# Shaping a minibinder for an asparagus golgin

The target is the RAB6-interacting golgin of *Asparagus officinalis*, and the sequence used here may be a single domain of it. The site is a long, mostly helical surface that mixes hydrophobic and charged side chains and includes a short loop.

Target sequence: MTELAVSRELQRTNLDSEVEPALSLAIISRAHHPGDLRKELSDKKARISALRKRHSATYAKIKGVASDIRGIEKTIARLEAELDQKKAQLAHYEDVRKELEHQSGQIYTKFCRTLHAAERTRKDIVATLPIEAELRKEIEGQVQAAHREKLSAFKSRLKTLKLMKPDV

Starting binder, 76 residues: MEEEKEITAEITIDEDGEFSVEISSTADLDDFTKEELFDFVKRAFDRIDELKEEFINEVLKNYEDNSLRKLGGKDE

Here is the predicted structure of the unmutated complex.
């Protein structure tokens, strides 16, 4: 092995053809160091290969981390969209609540108006009739007692239905 | 009791809860007895209360139906 390597390097020197045998031995002796150069080259190639492998493995890890980052970014975007959807849902239900509160106030107002209209109408009926003052008083007393009883029952019904009264 | 006297009231309520009353009689109102007038008033007042209750029930029913649609989402 070493003799073949020395022979190949002797062929390259081409220094002196007339003293070539003695010089060839000297060159072979000197070229005995080419085995050291071949080993050094082999070691450097191995280091370069190891570094390339390490670089490739590191680059693969970087790609994996980049992929994980993109995955997290997609998750954040999805959660932000869900949050926006829930905020819109909340705003919608707040609007519904305001509408129901307004309708509840309208119902309470209609109830009060109808009670007053009924009382006015009862008074008008009695006023149209030729009724003595004493009888009129008796009729009005009985009607008022029945009215209070019906009013109490209706207020209880409003509580059962959980209709909001105004702050009165 | 033997007399054919009759007193009636046509009582209606509109969508705003306002009453309209029209009283009709087959005889002069002065010809009715105290008891006949009292009975008429009682019936008229009971009718007013009946119409009031029907109006309130209709208003509450519409409110409940509207609330269920807006809150429940069961509409199809």
């Amino acid at each position: 092995m070493t003799e073949l390597a020395v022979s190949r390097e002797l062929q390259r020197t081409n220094l002196d053809s007339e003293v070539e045998p003695a010089l060839s031995l000297a060159i072979i002796s000197r070229a005995h160091h080419p085995g050291d150069l071949r080993k050094e080259l082999s070691d450097k190639k191995a280091r370069i290969s190891a570094l390339r492998k390490r670089h490739s493995a590191t680059y693969a890890k970087i790609k994996g981390v980049a992929s994980d980052i993109r995955g997290i970014e997609k998750t954040i975007a999805r959660l932000e969209a869900e949050l926006d959807q829930k905020k819109a849902q909340l705003a919608h239900y707040e609007d519904v609540r305001k509408e129901l509160e307004h309708q509840s106030g309208q119902i309470y107002t209609k109830f009060c108006r109808t009670l007053h209209a009924a009382e006015r109408t009862r008074k008008d009926i009695v006023a149209t009739l030729p009724i003595e003052a004493e009888l009129r008083k008796e009729i009005e007393g009985q009607v008022q007692a029945a009215h209070r009883e019906k009013l109490s029952a209706f207020k209880s019904r409003l509580k059962t239905l959980k209709l909001m009264k105004p702050d009165v | 009791m033997e007399e054919e006297k009759e007193i009636t009231a046509e009582i209606t309520i509109d969508e705003d809860g306002e009453f309209s009353v029209e009283i009709s009689s087959t005889a002069d109102l002065d010809d009715f007895t105290k008891e006949e007038l009292f009975d008429f008033v009682k019936r008229a007042f009971d009718r007013i209360d009946e119409l009031k209750e029907e109006f309130i029930n209709e208003v509450l029913k519409n409110y409940e139906d509207n609330s269920l649609r807006k809150l429940g989402g069961k509409d199809e």

All structures and effects on binding described here come from computation, not experiment. Each step mutates the working design, the best binder so far, and is compared with it.

## The far end of the binder's helix

Does S67A bring any binding benefit?

Yes, a predicted benefit. Serine only grazes target L100, whereas alanine packs against it, plausibly because a methyl group suits leucine better than a hydroxyl does. Nearby, binder Y63 gains a hydrogen bond to the L100 backbone and packs against target S104, although binder K52 loses contact with target T114. S67A joins the working design.

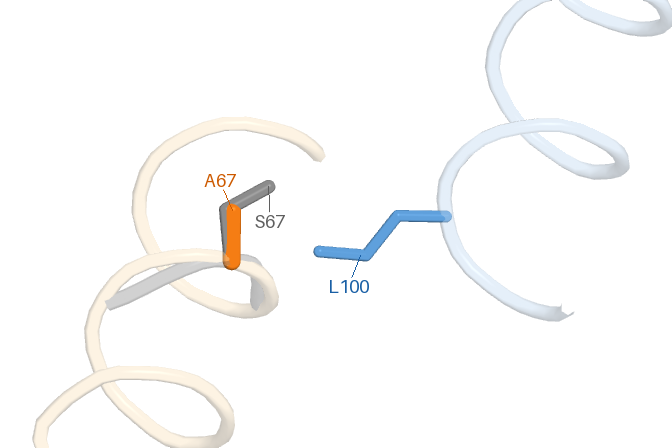
S67A is shown with the old side chain in gray, the new one in orange and target L100 in blue. In every panel, a dashed line is a polar contact in that particular model; the discussion ignores those that don't recur across predictions.

## The binder's strands and their connecting loop

Does E15D give better affinity than the working design has?

No, predicted affinity is about equal. Both acidic side chains only brush target K110, so shortening this loop residue changes little locally. The mutation is not kept.

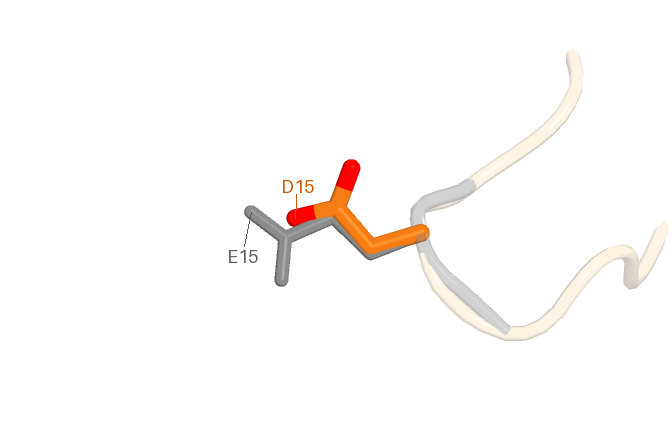
E15D is shown with the old binder laid onto the new pose and no target residue close enough to draw.

With I7L+F19R, would the binder hold the target more firmly?

No, less firmly in the model. Position 7 loses its faint contact with target L129. Binder F19 lies against target A117, A118 and T121, and of these the arginine keeps only A117. It forms a salt bridge with target D124 but presses against the like-charged target R120, which loses its salt bridge to binder E18.

Replacing a well-seated ring with a charge probably outweighs the gains, which include a salt bridge from binder E15 to target K110. Neither mutation is tested alone, however, and both are dropped.

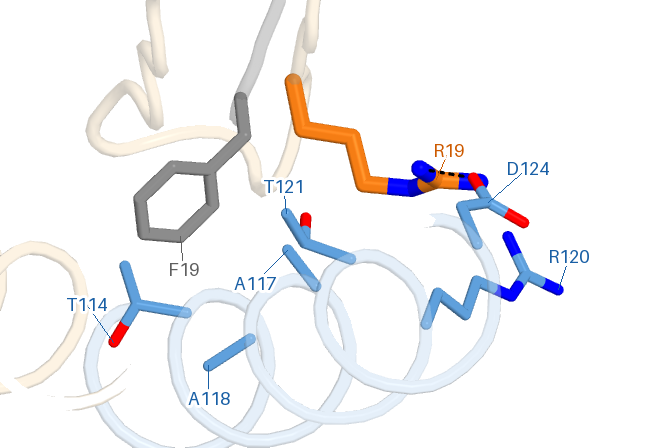
F19R is shown with target T114, A117, A118, R120, T121 and D124.

## The start and middle of the helix

Is binding impaired by K34Q+V59G?

Not at all; it is predicted to improve. Binder K34 forms a salt bridge with target E132 and rests on L135. Glutamine instead hydrogen-bonds to the backbone of target P130 and E132 and packs against I131 and E132. Its neutral amide may be a good match for this loop's exposed backbone.

Meanwhile, glycine at 59 gives up valine's packing against target I107 and F111, leaving just a trace of contact with F111. The glutamine looks the likelier source of the gain, but the two effects cannot be separated. Both mutations are carried forward.

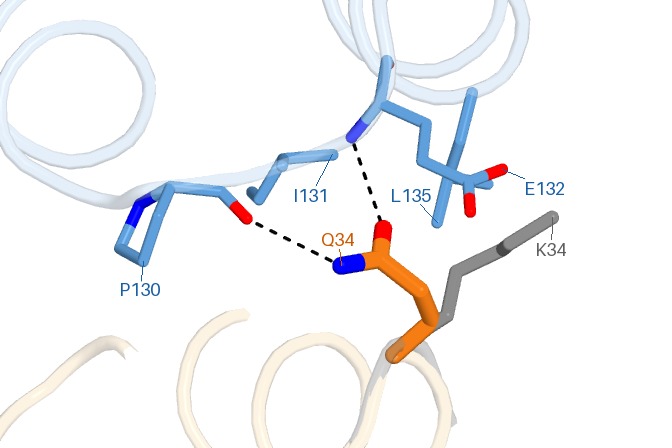
K34Q is shown with target P130, I131, E132 and L135.

Does I56Y make the binder stickier?

No, it is modelled as about equally sticky. Isoleucine sits against target F111 and F154. Tyrosine keeps F111, hydrogen-bonds to its backbone and reaches target T114 and L115, but leaves F154. Binder Y63 also loses its hydrogen bond to target L100, so gains and losses may cancel. I56 stays.

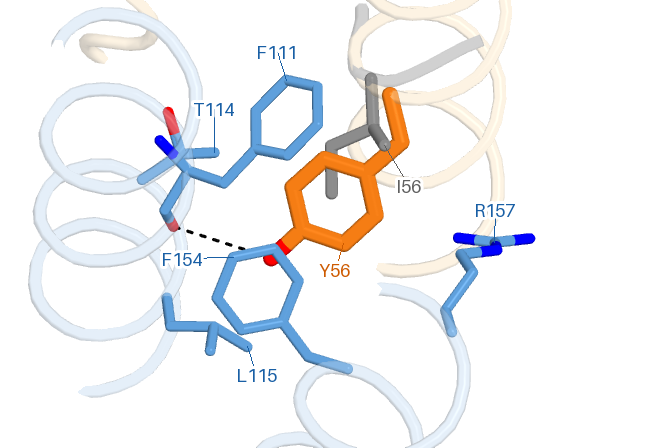
I56Y is shown with target F111, T114, L115, F154 and R157.

Is there any binding benefit from I56F?

No benefit and no harm are predicted. Phenylalanine retains target F111 and F154 and adds T114 and L115. The contacts do not explain why the extra packing earns nothing, and I56 remains.

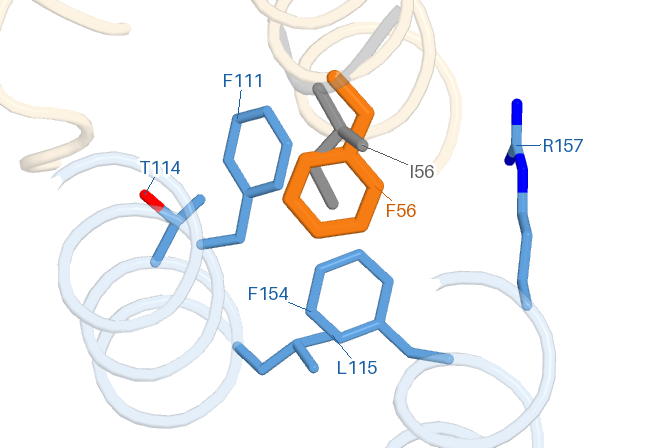
I56F is shown with target F111, T114, L115, F154 and R157.

Does F38K+I56F improve on the working design's affinity?

No, computed affinity is about equal. Early in the helix, binder F38 covers target L135 and I139. Lysine keeps L135 and trades I139 for a salt bridge with target E138, while binder V41 picks up I139, perhaps compensating. Phenylalanine at 56 retains target F111 and F154 and adds R157. Neither mutation is kept.

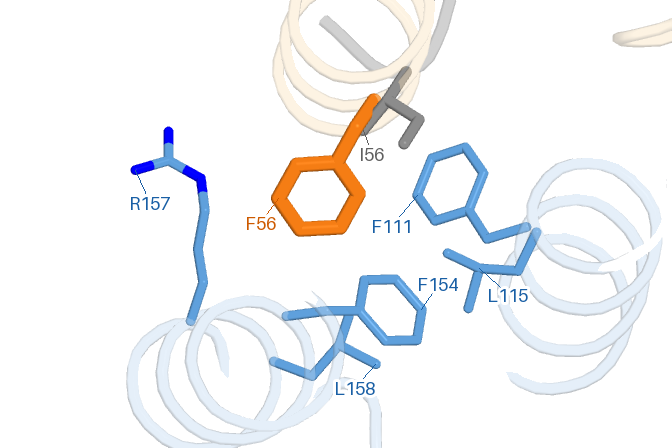
I56F is shown with target F111, L115, F154, R157 and L158.

## The helix tip

With K70L, would the binder grip more firmly?

No, it is expected to grip about as firmly as before. Lysine's salt bridge with target E99 gives way to leucine's packing against target V96 and L100. Farther off, binder D49 loses its salt bridge to target K150. The exchange of charge pairing for hydrophobic contact appears roughly even, and K70 stays.

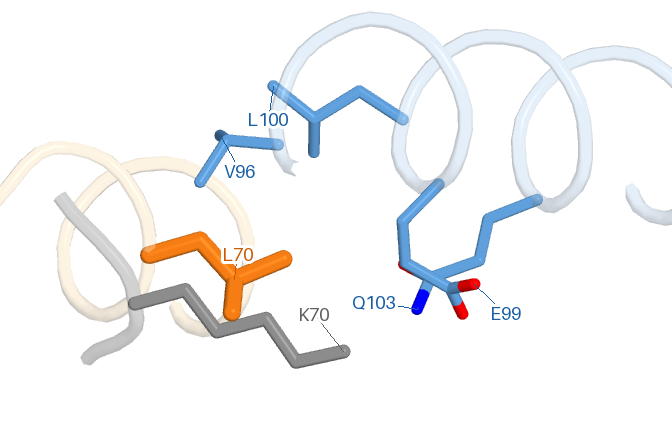
K70L is shown with target V96, E99, L100 and Q103.

Is binding impaired by L71V?

No, predicted binding is preserved. Leucine packs against target V96 and L100, while the shorter valine only skims target Y93 and L100. This suggests that packing at position 71 contributes little. The working design retains L71.

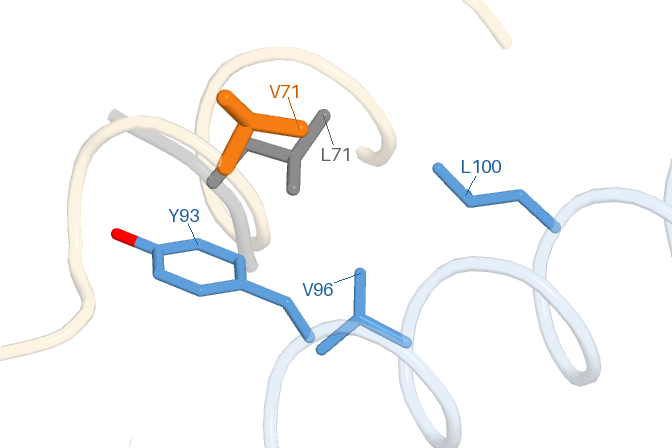
L71V is shown with target Y93, V96 and L100.

## The central interface and its rim

Does I23A+K52R make the binder stickier?

No, it is about equally sticky in the model. On the second strand, alanine loses isoleucine's light contacts with target I125 and T128, and binder V21 also stops packing against I125.

In the helix, arginine at 52 keeps lysine's contact with target L115 and adds packing against target K150. It still holds a positive charge near target R122 and K150, and binder D49 loses its salt bridge to the latter. The pair is set aside.

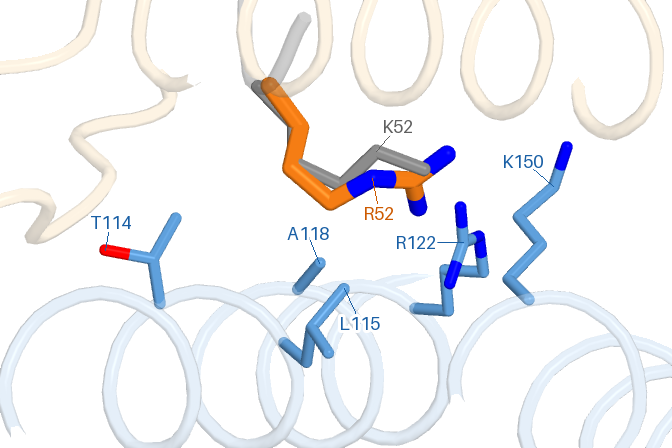
K52R is shown with target T114, L115, A118, R122 and K150.

Does E64D offer any binding benefit?

The prediction shows neither benefit nor harm. This helix glutamate only just reaches target L161, and the shorter aspartate makes no lasting contact, so there seems little to lose. E64 stays.

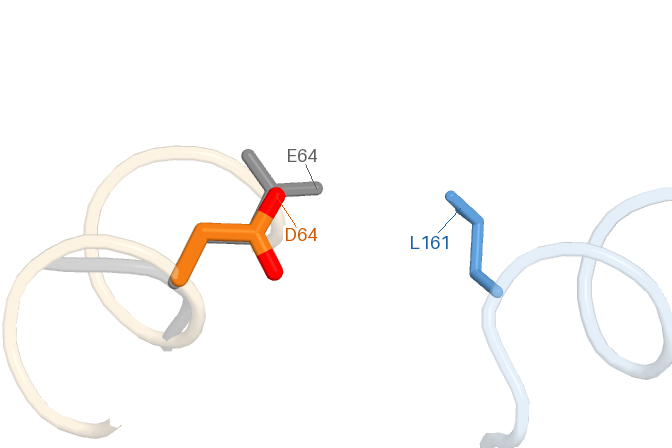
E64D is shown with target L161.

Does E64V give better affinity than the working design has?

No, expected affinity is about equal. A hydrophobic side chain could in principle suit target L161, but valine never settles against it. This mutation is also left out.

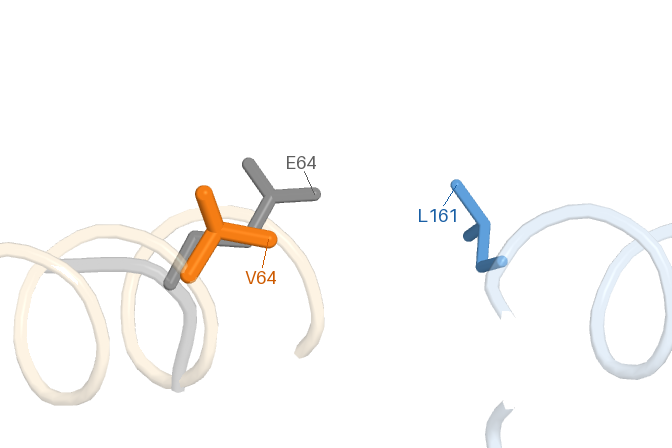
E64V is shown with target L161.

## The binder's loop and tail

With E15D on the current working design, would the binder hold on more firmly?

No, the predicted hold is about as firm as before. Position 15 now hydrogen-bonds to target K110 through its backbone, which either acid can do. Binder Y63 adds packing against target L100 to no clear effect, and E15 remains.

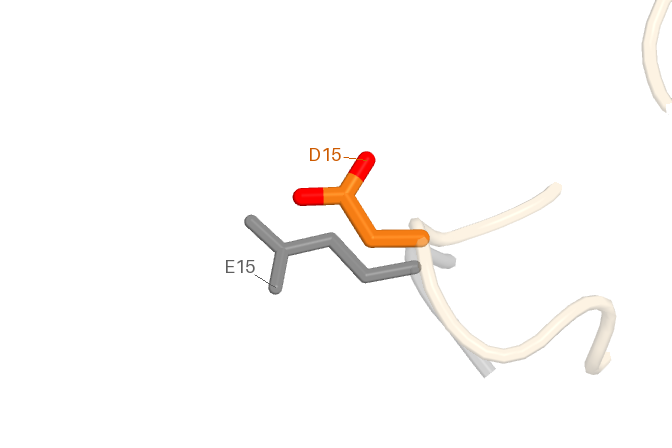
E15D is shown with no target residue close enough to draw.

Is binding impaired by E76A?

No, it is preserved in the model. Neither side chain at the binder's last position makes steady contact with the target. Binder K74 gains a contact with target Y93 without evident advantage, so the mutation is not kept.

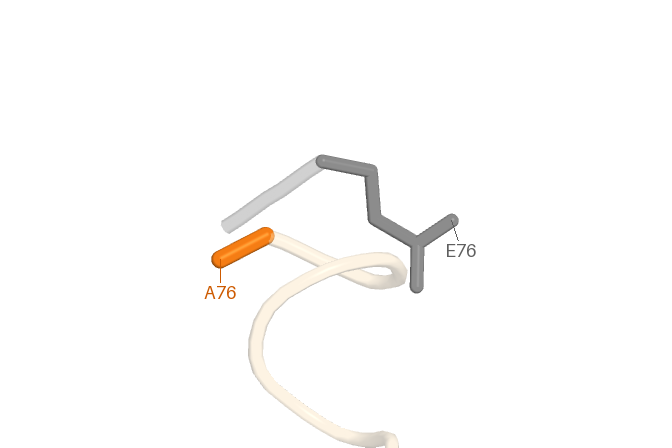
E76A is shown with the old binder laid onto the new pose and no target residue close enough to draw.

## The middle of the helix

Does K52T make the binder stickier?

Yes, it is predicted to be stickier. Lysine packs against target L115 but places its positive charge near target R122 and K150. The small, neutral threonine makes only light contact with target T114, L115 and A118. Relief of repulsion probably outweighs the lost packing, which fits the lack of gain when arginine kept the charge in I23A+K52R. K52T joins the working design.

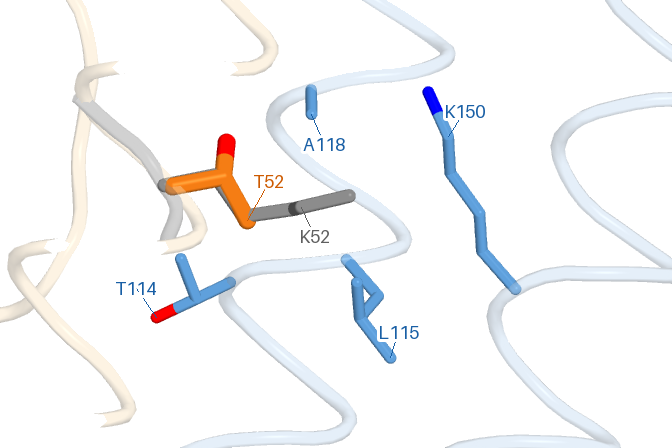
K52T is shown with target T114, L115, A118 and K150.

## The whole interface

The best design overall carries S67A+K34Q+V59G+K52T. It is predicted to bind far better than the starting binder, and its interface is modelled with confidence.

Final sequence: MEEEKEITAEITIDEDGEFSVEISSTADLDDFTQEELFDFVKRAFDRIDELTEEFINEGLKNYEDNALRKLGGKDE

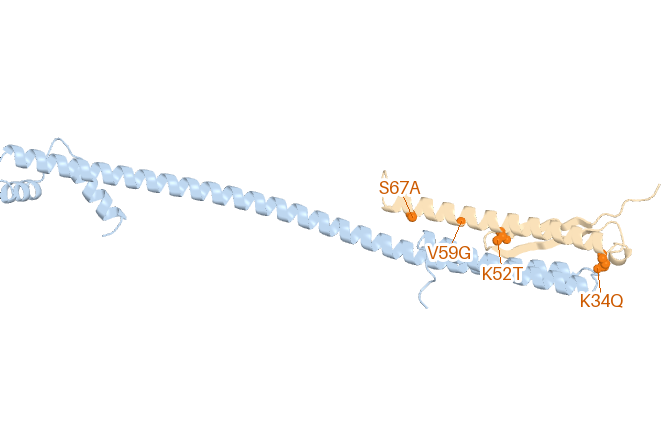
The final complex shows the target in pale blue, the binder in pale orange and side chains that differ from the start as orange spheres.

The predictions favor a long hydrophobic face with well-placed polar partners. Binder F19 covers target A117, A118 and T121, while F38, F45, I48, F55, I56, L60 and Y63 supply packing along the binder's helix. The binder's acidic E18, D49 and E53 pair with target R120, R122, K150 and R157. Most of these roles rest on modelled contacts rather than individual mutations.

Among the mutated positions, the predictions favor a small nonpolar residue at 67 and a small neutral one at 52. Less certainly, because the evidence comes from paired mutations, they favor an amide at 34 and an aromatic ring at 19. Position 56 accepts isoleucine or an aromatic side chain, and the changes tried at 15, 64, 70, 71 and 76 make little difference. The main thing to avoid appears to be positive charge beside the target's arginines and lysines, at binder position 52 and probably at 19.